Side-chain swaps in a minibinder against a MADF domain-containing protein

The target was a MADF domain-containing protein from Neoptera, a group of winged insects, and the sequence used may represent just one domain of it.

Target sequence: MEWPNETIAGFLTLYEGEPSLWNSKNAEHKNKNDQHDAWLRIKQNLKGGTIPLQEIKKKRDSLMGTYRKLRSKVCQSIKSGSGADEIYKPDWPFYNVMAHGWRWQFDSQDIVRCAKQTESN

Starting minibinder, 65 residues: NENENLSIEEKFRRAFEIIKMMQKAAEAYEEFLRENPDPEAQAKMEELFEALMRELRRRALSFYQ

Backbone model:
Amino acid sequence: MEWPNETIAGFLTLYEGEPSLWNSKNAEHKNKNDQHDAWLRIKQNLKGGTIPLQEIKKKRDSLMGTYRKLRSKVCQSIKSGSGADEIYKPDWPFYNVMAHGWRWQFDSQDIVRCAKQTESN
Amino acid sequence: NENENLSIEEKFRRAFEIIKMMQKAAEAYEEFLRENPDPEAQAKMEELFEALMRELRRRALSFYQ
Repeated sequence: MEWPNETIAGFLTLYEGEPSLWNSKNAEHKNKNDQHDAWLRIKQNLKGGTIPLQEIKKKRDSLMGTYRKLRSKVCQSIKSGSGADEIYKPDWPFYNVMAHGWRWQFDSQDIVRCAKQTESN
Repeated sequence: NENENLSIEEKFRRAFEIIKMMQKAAEAYEEFLRENPDPEAQAKMEELFEALMRELRRRALSFYQ
């Protein structure tokens, strides 16, 4: 199901608030019951629990896939943009929060800096 | 600040406004890095940018406390 941008923003904010789901250094990250409880809190705060949990998880994966695809285009534009300072700037509203803003980005703390992080992505 | 009285839809709308602020800040930060190759200046700007992003994240999360 297509989500309004405001719903996506709410989800990303809720997800950031649950480090057990994304921070490999968090003690609860290896505990499946703690992760499930975190997902249930997210579900309850998304439209009062009316969205099935599997749809929420599928949306998380779709958002990550979209981000990775756009990041690849950005990184390619940096590598191949010789002589033209035209860097690809995604118009997707969530690109920069996923690239710079929050610590959960993709289970790796070494992705925070994007200048030359993905030479082939 | 009446966060516990906000509807879910209003909380989401406000979170989206903060995310849009983060997007603009990130664009300005990336432009600074391109225009200023001095590593010391870039490190200082990164520190300021990360502090700003932490504050904006903190504010967005406050809607759910």

The site was mostly helical. One stretch of the target supplied Glu6, Ala9, Gly10, Thr13 and Glu16, with Leu46 nearby, and another supplied Pro93, Phe94, Asn96, Val97 and His100. The binder lay across them with two helices, the first presenting Phe12, Phe16, Ile19 and Gln23, and the second Met53, Arg57, Leu61 and Tyr64.

All structures and outcomes here were computed rather than measured, so real binding may differ. Each variant was built on, and compared with, the best design up to that point, called the working design.

1. With glutamate in place of Arg13 and leucine in place of Ile19, the binder ranked far worse, and both swaps were dropped. Arg13 had only grazed the target's Glu6, while Ile19 had nestled against its Ala9, Phe94, Val97 and Trp102. The variant had no reliable pose, so its new contacts could not be read. Glutamate may have been repelled by Glu6, or leucine's different branching may have fitted the hydrophobic patch poorly, but the two effects could not be separated.

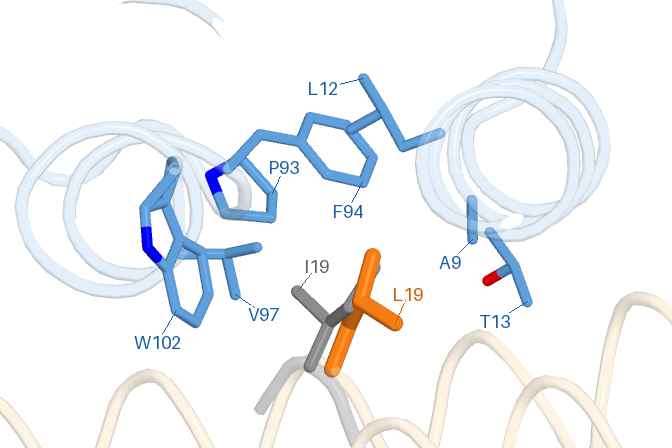
Leucine in place of Ile19 near the target's Ala9, Phe94, Val97 and Trp102, with the old side chain gray, the new one orange and target residues blue. Only one of the repeated predictions is pictured each time, with dashes for its possible hydrogen bonds; the text follows the consensus of the predictions, so the two can differ.

2. Asparagine in place of Gln23 was predicted to bind more tightly. The glutamine had rested against the target's Pro93 and Asn96, whereas the asparagine made a hydrogen bond to the backbone of Pro93. Being one carbon shorter, it probably held its amide at a better distance and had less flexibility to lose on binding. The binder's Arg57 also gained a hydrogen bond to the backbone of the target's Gly101. This variant became the working design.

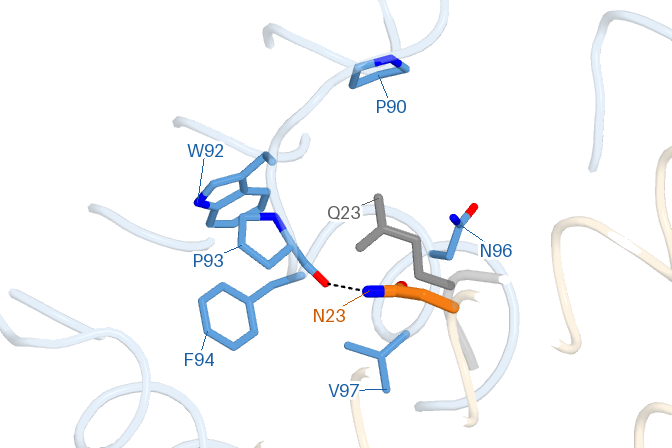
Asparagine in place of Gln23, with the target's Pro93, Phe94, Asn96 and Val97.

3. Putting isoleucine in place of Phe12 and arginine in place of Tyr64 was computed to be highly unfavorable, and neither was kept. Phe12 had lain against the target's Glu6, Thr7, Gly10, Leu46 and Lys47, and Tyr64 against its Thr13 and Leu14. No dependable pose emerged after the swaps. Losing a flat ring at both positions plausibly removed too much packing, although either swap alone might have been responsible.

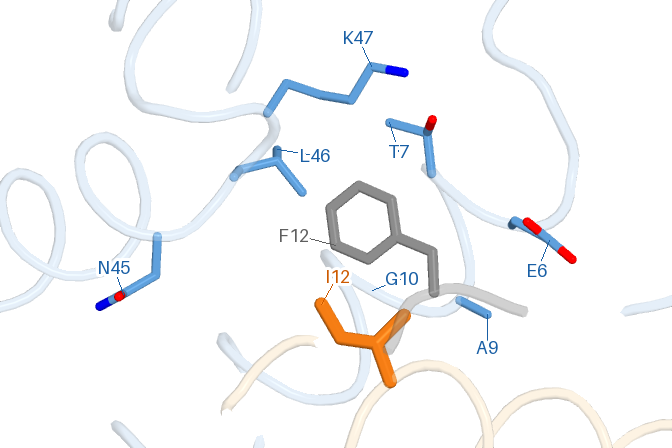
Isoleucine in place of Phe12, with the target's Glu6, Thr7, Gly10, Leu46 and Lys47.

4. Leucine in place of Phe49 left the ranking about the same. The phenylalanine had packed against the target's His100, which the smaller leucine hardly reached. That contact therefore seemed to contribute little, and the working design retained Phe49.

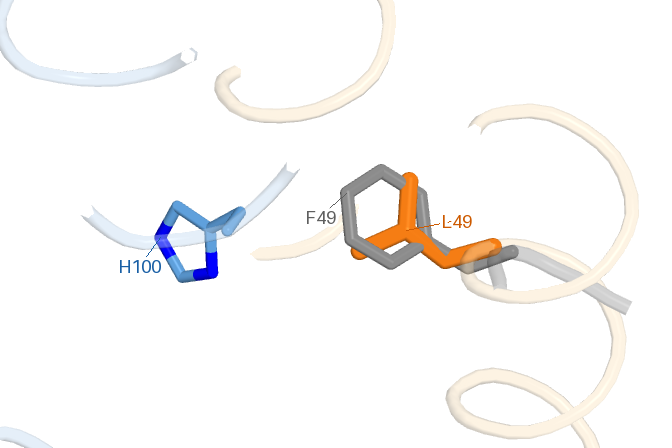
Leucine in place of Phe49, beside the target's His100.

5. Phenylalanine in place of Tyr29 made no clear difference to predicted affinity and was not adopted. Both rings leaned on the target's His100, suggesting that the tyrosine hydroxyl was dispensable. Elsewhere the binder's Ala60 settled against the target's Thr13, with no evident benefit.

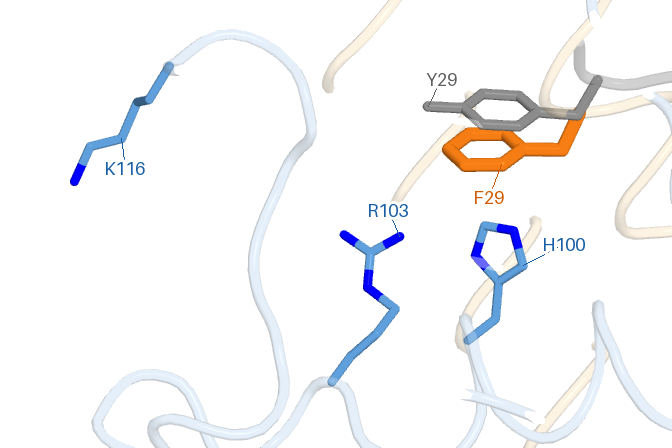
Phenylalanine in place of Tyr29, with the target's His100, Arg103 and Lys116.

6. Arginine in place of Ala60 was expected to enhance affinity greatly. Alanine had scarcely reached the target's Thr13, but arginine hydrogen-bonded to it and formed a salt bridge with Glu16. A long, positively charged side chain evidently suited this pairing of a hydroxyl and a carboxylate. The binder's Arg34 also picked up a contact with the target's Ala84. The gain came even though the binder's Ala26 and Glu30 lost their contacts with the target's His100, including a hydrogen bond from Glu30. Arg60 joined Asn23 in the working design.

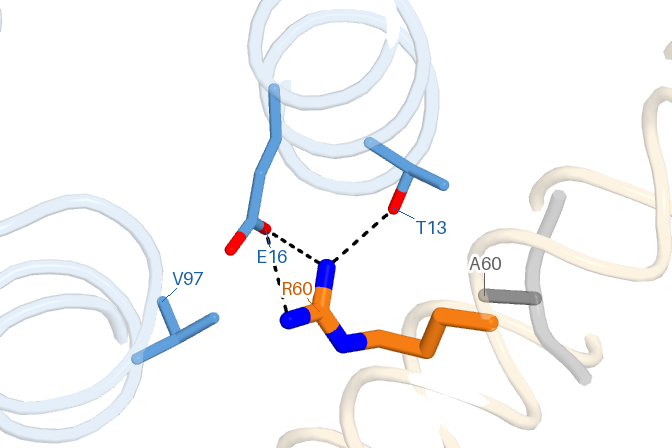
Arginine in place of Ala60, with the target's Thr13, Glu16 and Val97.

7. The variant with histidine in place of Phe12 and leucine in place of Phe49 ranked better. Histidine gave up the phenylalanine's contacts with the target's Thr7 and Leu14, but still packed against Glu6, Gly10 and Leu46, and added a hydrogen bond to the Leu46 backbone. Leucine again drew away from the target's His100. Since Leu49 alone had been neutral in an earlier design, histidine was the likelier source of the gain, perhaps because it offered a flat ring that could also hydrogen-bond. It was not tested alone, however, and both swaps were carried forward.

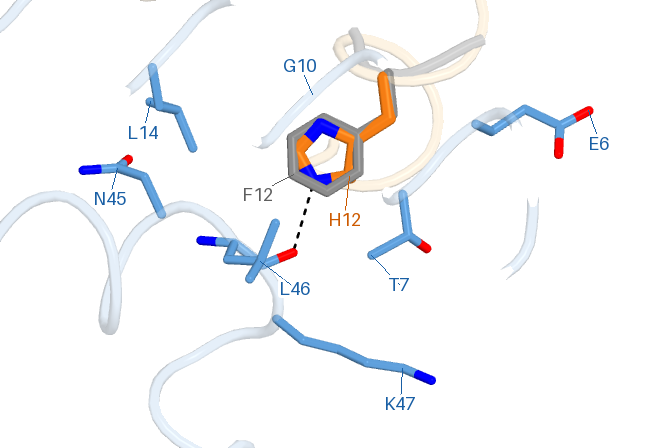
Histidine in place of Phe12, with the target's Glu6, Gly10, Leu46 and their neighbors.

8. Proline in place of Phe16 was predicted to destabilize the complex severely and was discarded. Phenylalanine had spanned the target's Asn5, Glu6, Ala9 and Phe94, whereas proline reached only Glu6 and Ala9. The pose shifted, and the binder's His12 lost both its contact with Gly10 and its hydrogen bond to Leu46. Proline is short and lacks the backbone hydrogen that a helix needs for its own bonding, so it probably left a gap and distorted the first helix as well.

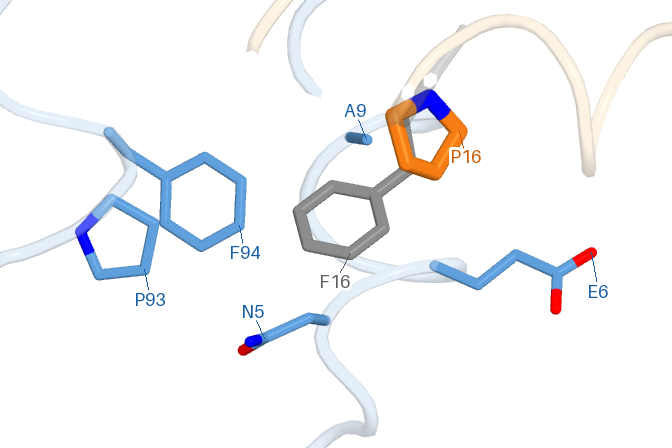
Proline in place of Phe16, with the target's Asn5, Glu6, Ala9, Pro93 and Phe94.

9. The ranking hardly moved with lysine in place of Arg59, and the arginine stayed. Neither side chain made lasting contact with the target. Although it was next to Arg60 in sequence, this position lay outside the interface, as can happen when a helix turns about a hundred degrees with each residue.

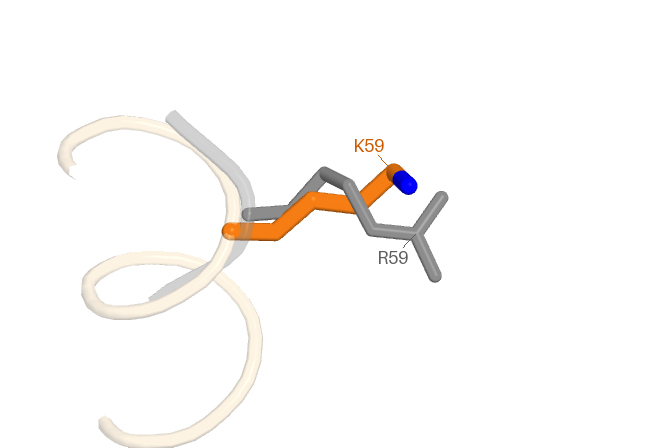
Lysine in place of Arg59, with no target residue near enough to be drawn.

10. Tyrosine in place of Leu49 was computed to be roughly neutral. Where leucine had only brushed the target's His100, tyrosine packed against it and made a hydrogen bond, and the binder's Arg60 gained packing against Thr13. The contacts did not explain the lack of improvement, though a hydrogen bond can bring little when it merely replaces one to water. Leu49 remained.

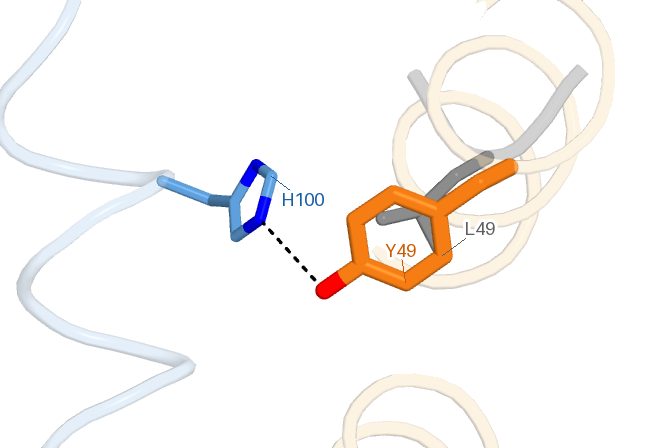
Tyrosine in place of Leu49, beside the target's His100.

11. With tyrosine in place of Glu50, predicted binding was essentially unchanged. Glutamate had touched the target's Trp104, while tyrosine lay against His100 and Ser108 instead. This looked like an even trade of peripheral contacts, and the working design kept Glu50.

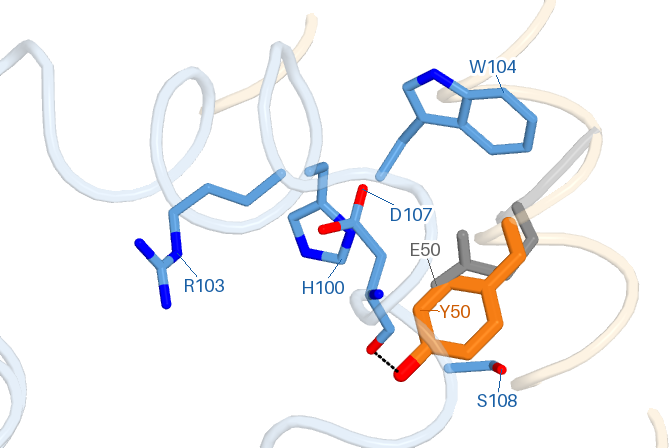
Tyrosine in place of Glu50, with the target's His100, Trp104 and Ser108.

12. Methionine in place of Phe16 ranked about level with the working design and was not taken up. It reached the same target residues, Asn5, Glu6, Ala9 and Phe94. Set beside the proline result, this suggested that the position needed a sizable hydrophobic side chain that sat comfortably in a helix, and that an aromatic ring was optional.

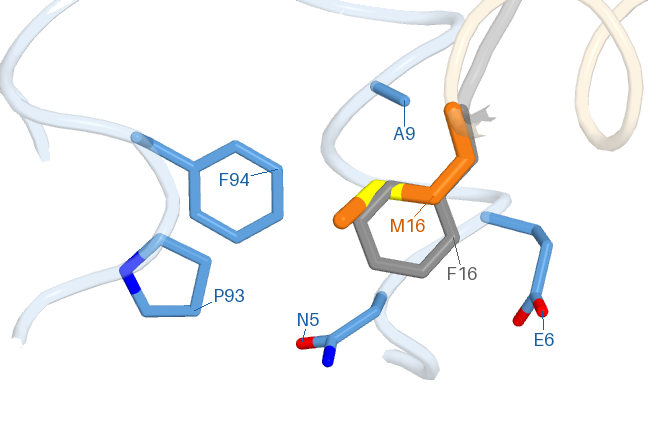
Methionine in place of Phe16, with the target's Asn5, Glu6, Ala9, Pro93 and Phe94.

13. Tyrosine in place of Arg57, together with asparagine in place of Arg60, was expected to reduce affinity. Arg57 had by now been only skimming the target's Glu16 and Trp22, whereas tyrosine packed against Glu16, Val97 and Gly101 and hydrogen-bonded to the Val97 backbone. Asn60 packed and hydrogen-bonded with Thr13 but made no salt bridge to Glu16, which also lost touch with the binder's Leu61. New contacts along the first helix did not compensate. Removing both positive charges near Glu16 was a plausible cause, and the pair was dropped.

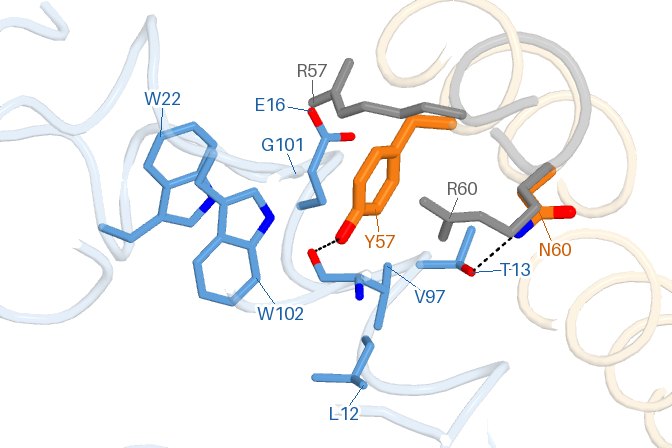
Tyrosine in place of Arg57 and asparagine in place of Arg60, with the target's Thr13, Glu16, Val97 and Gly101.

14. On its own, asparagine in place of Arg60 was predicted to bind more weakly. It touched the target's Thr13 but made neither the hydrogen bond nor the salt bridge, and the binder's Leu61 again left Glu16. The binder's Ile8 gained contact with the target's Lys47, and its Ala26 and Tyr29 with His100, without making up the loss. Both Asn60 variants lacked the salt bridge, while only this one lacked the hydrogen bond, which pointed to charge and reach as arginine's main assets. Arg60 was retained.

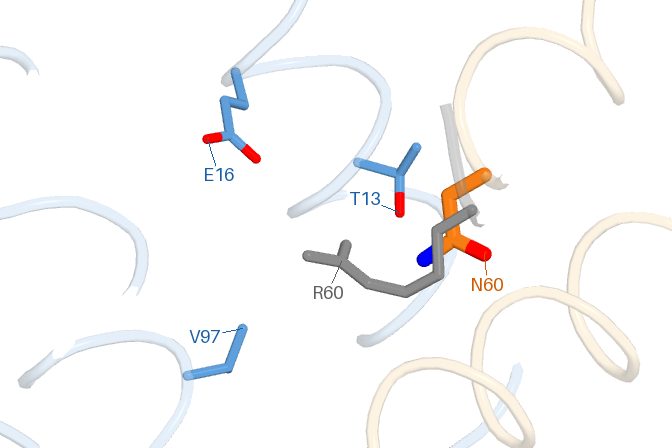
Asparagine in place of Arg60, with the target's Thr13, Glu16 and Val97.

15. Alanine in place of Arg13 and lysine in place of Glu30 had no appreciable effect on the ranking, and neither was kept. Arg13 had packed against the target's Glu6, which alanine hardly touched. Glu30 had formed a salt bridge with the target's Lys89, whereas lysine found no steady partner. Unless the swaps offset each other, both contacts were expendable. The earlier result with Glu13 and Leu19 was thus probably not due simply to losing the arginine.

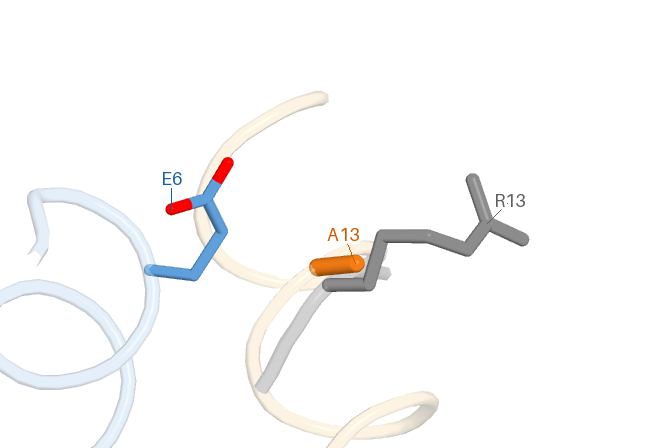
Alanine in place of Arg13, beside the target's Glu6.

16. Isoleucine in place of Lys24 was expected neither to enhance nor to reduce affinity, and Lys24 stayed. Neither residue engaged the target consistently, so the added hydrophobic surface had no partner there. The binder's Leu61 lost its contact with the target's Glu16 here too, suggesting that this contact mattered little by itself.

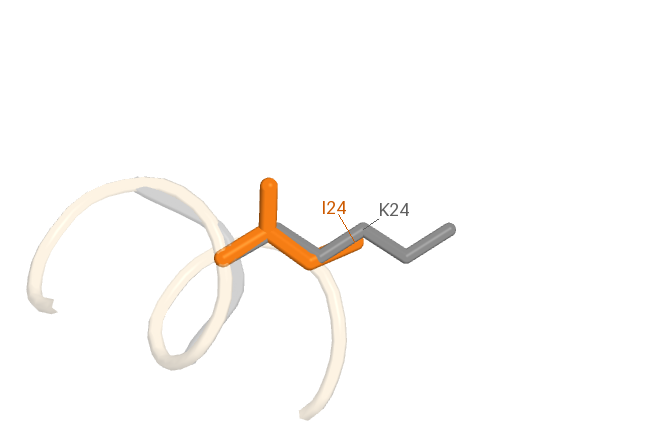
Isoleucine in place of Lys24, with no target residue within drawing range.

The best design overall was the one from variant 7, carrying His12, Asn23, Leu49 and Arg60. It ranked far better than the starting binder, and its interface was predicted with confidence.

Final sequence: NENENLSIEEKHRRAFEIIKMMNKAAEAYEEFLRENPDPEAQAKMEELLEALMRELRRRRLSFYQ

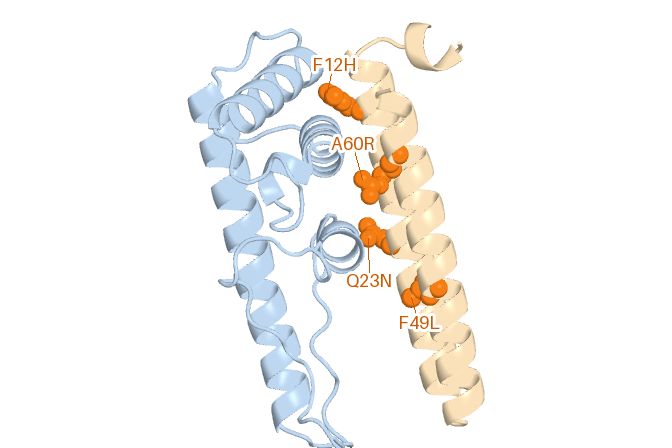
The final complex, with the target pale blue, the binder pale orange and the side chains that differ from the start as orange spheres.

For this target, the predictions favored a hydrophobic center flanked by well-placed polar groups. At the center, binder position 16 needed a large nonpolar side chain, phenylalanine or methionine, over the target's Ala9 and Phe94, with Ile19 alongside against Val97. The clearest preference was for arginine at binder position 60, reaching the target's Thr13 and Glu16. Asparagine at 23 and, less certainly, histidine at 12 were also favored, bonding to the target backbone at Pro93 and Leu46 respectively. Binder positions 24, 29, 49, 50 and 59 tolerated the swaps tried, and extra contact with the target's His100 brought no predicted reward.

The predictions argued against proline at binder position 16 and a short, uncharged residue at 60. They also disfavored Glu13 with Leu19, and Ile12 with Arg64, though only as pairs, which left keeping Ile19 and Tyr64, holding a ring at 12 and avoiding an acid at 13 as the cautious choices.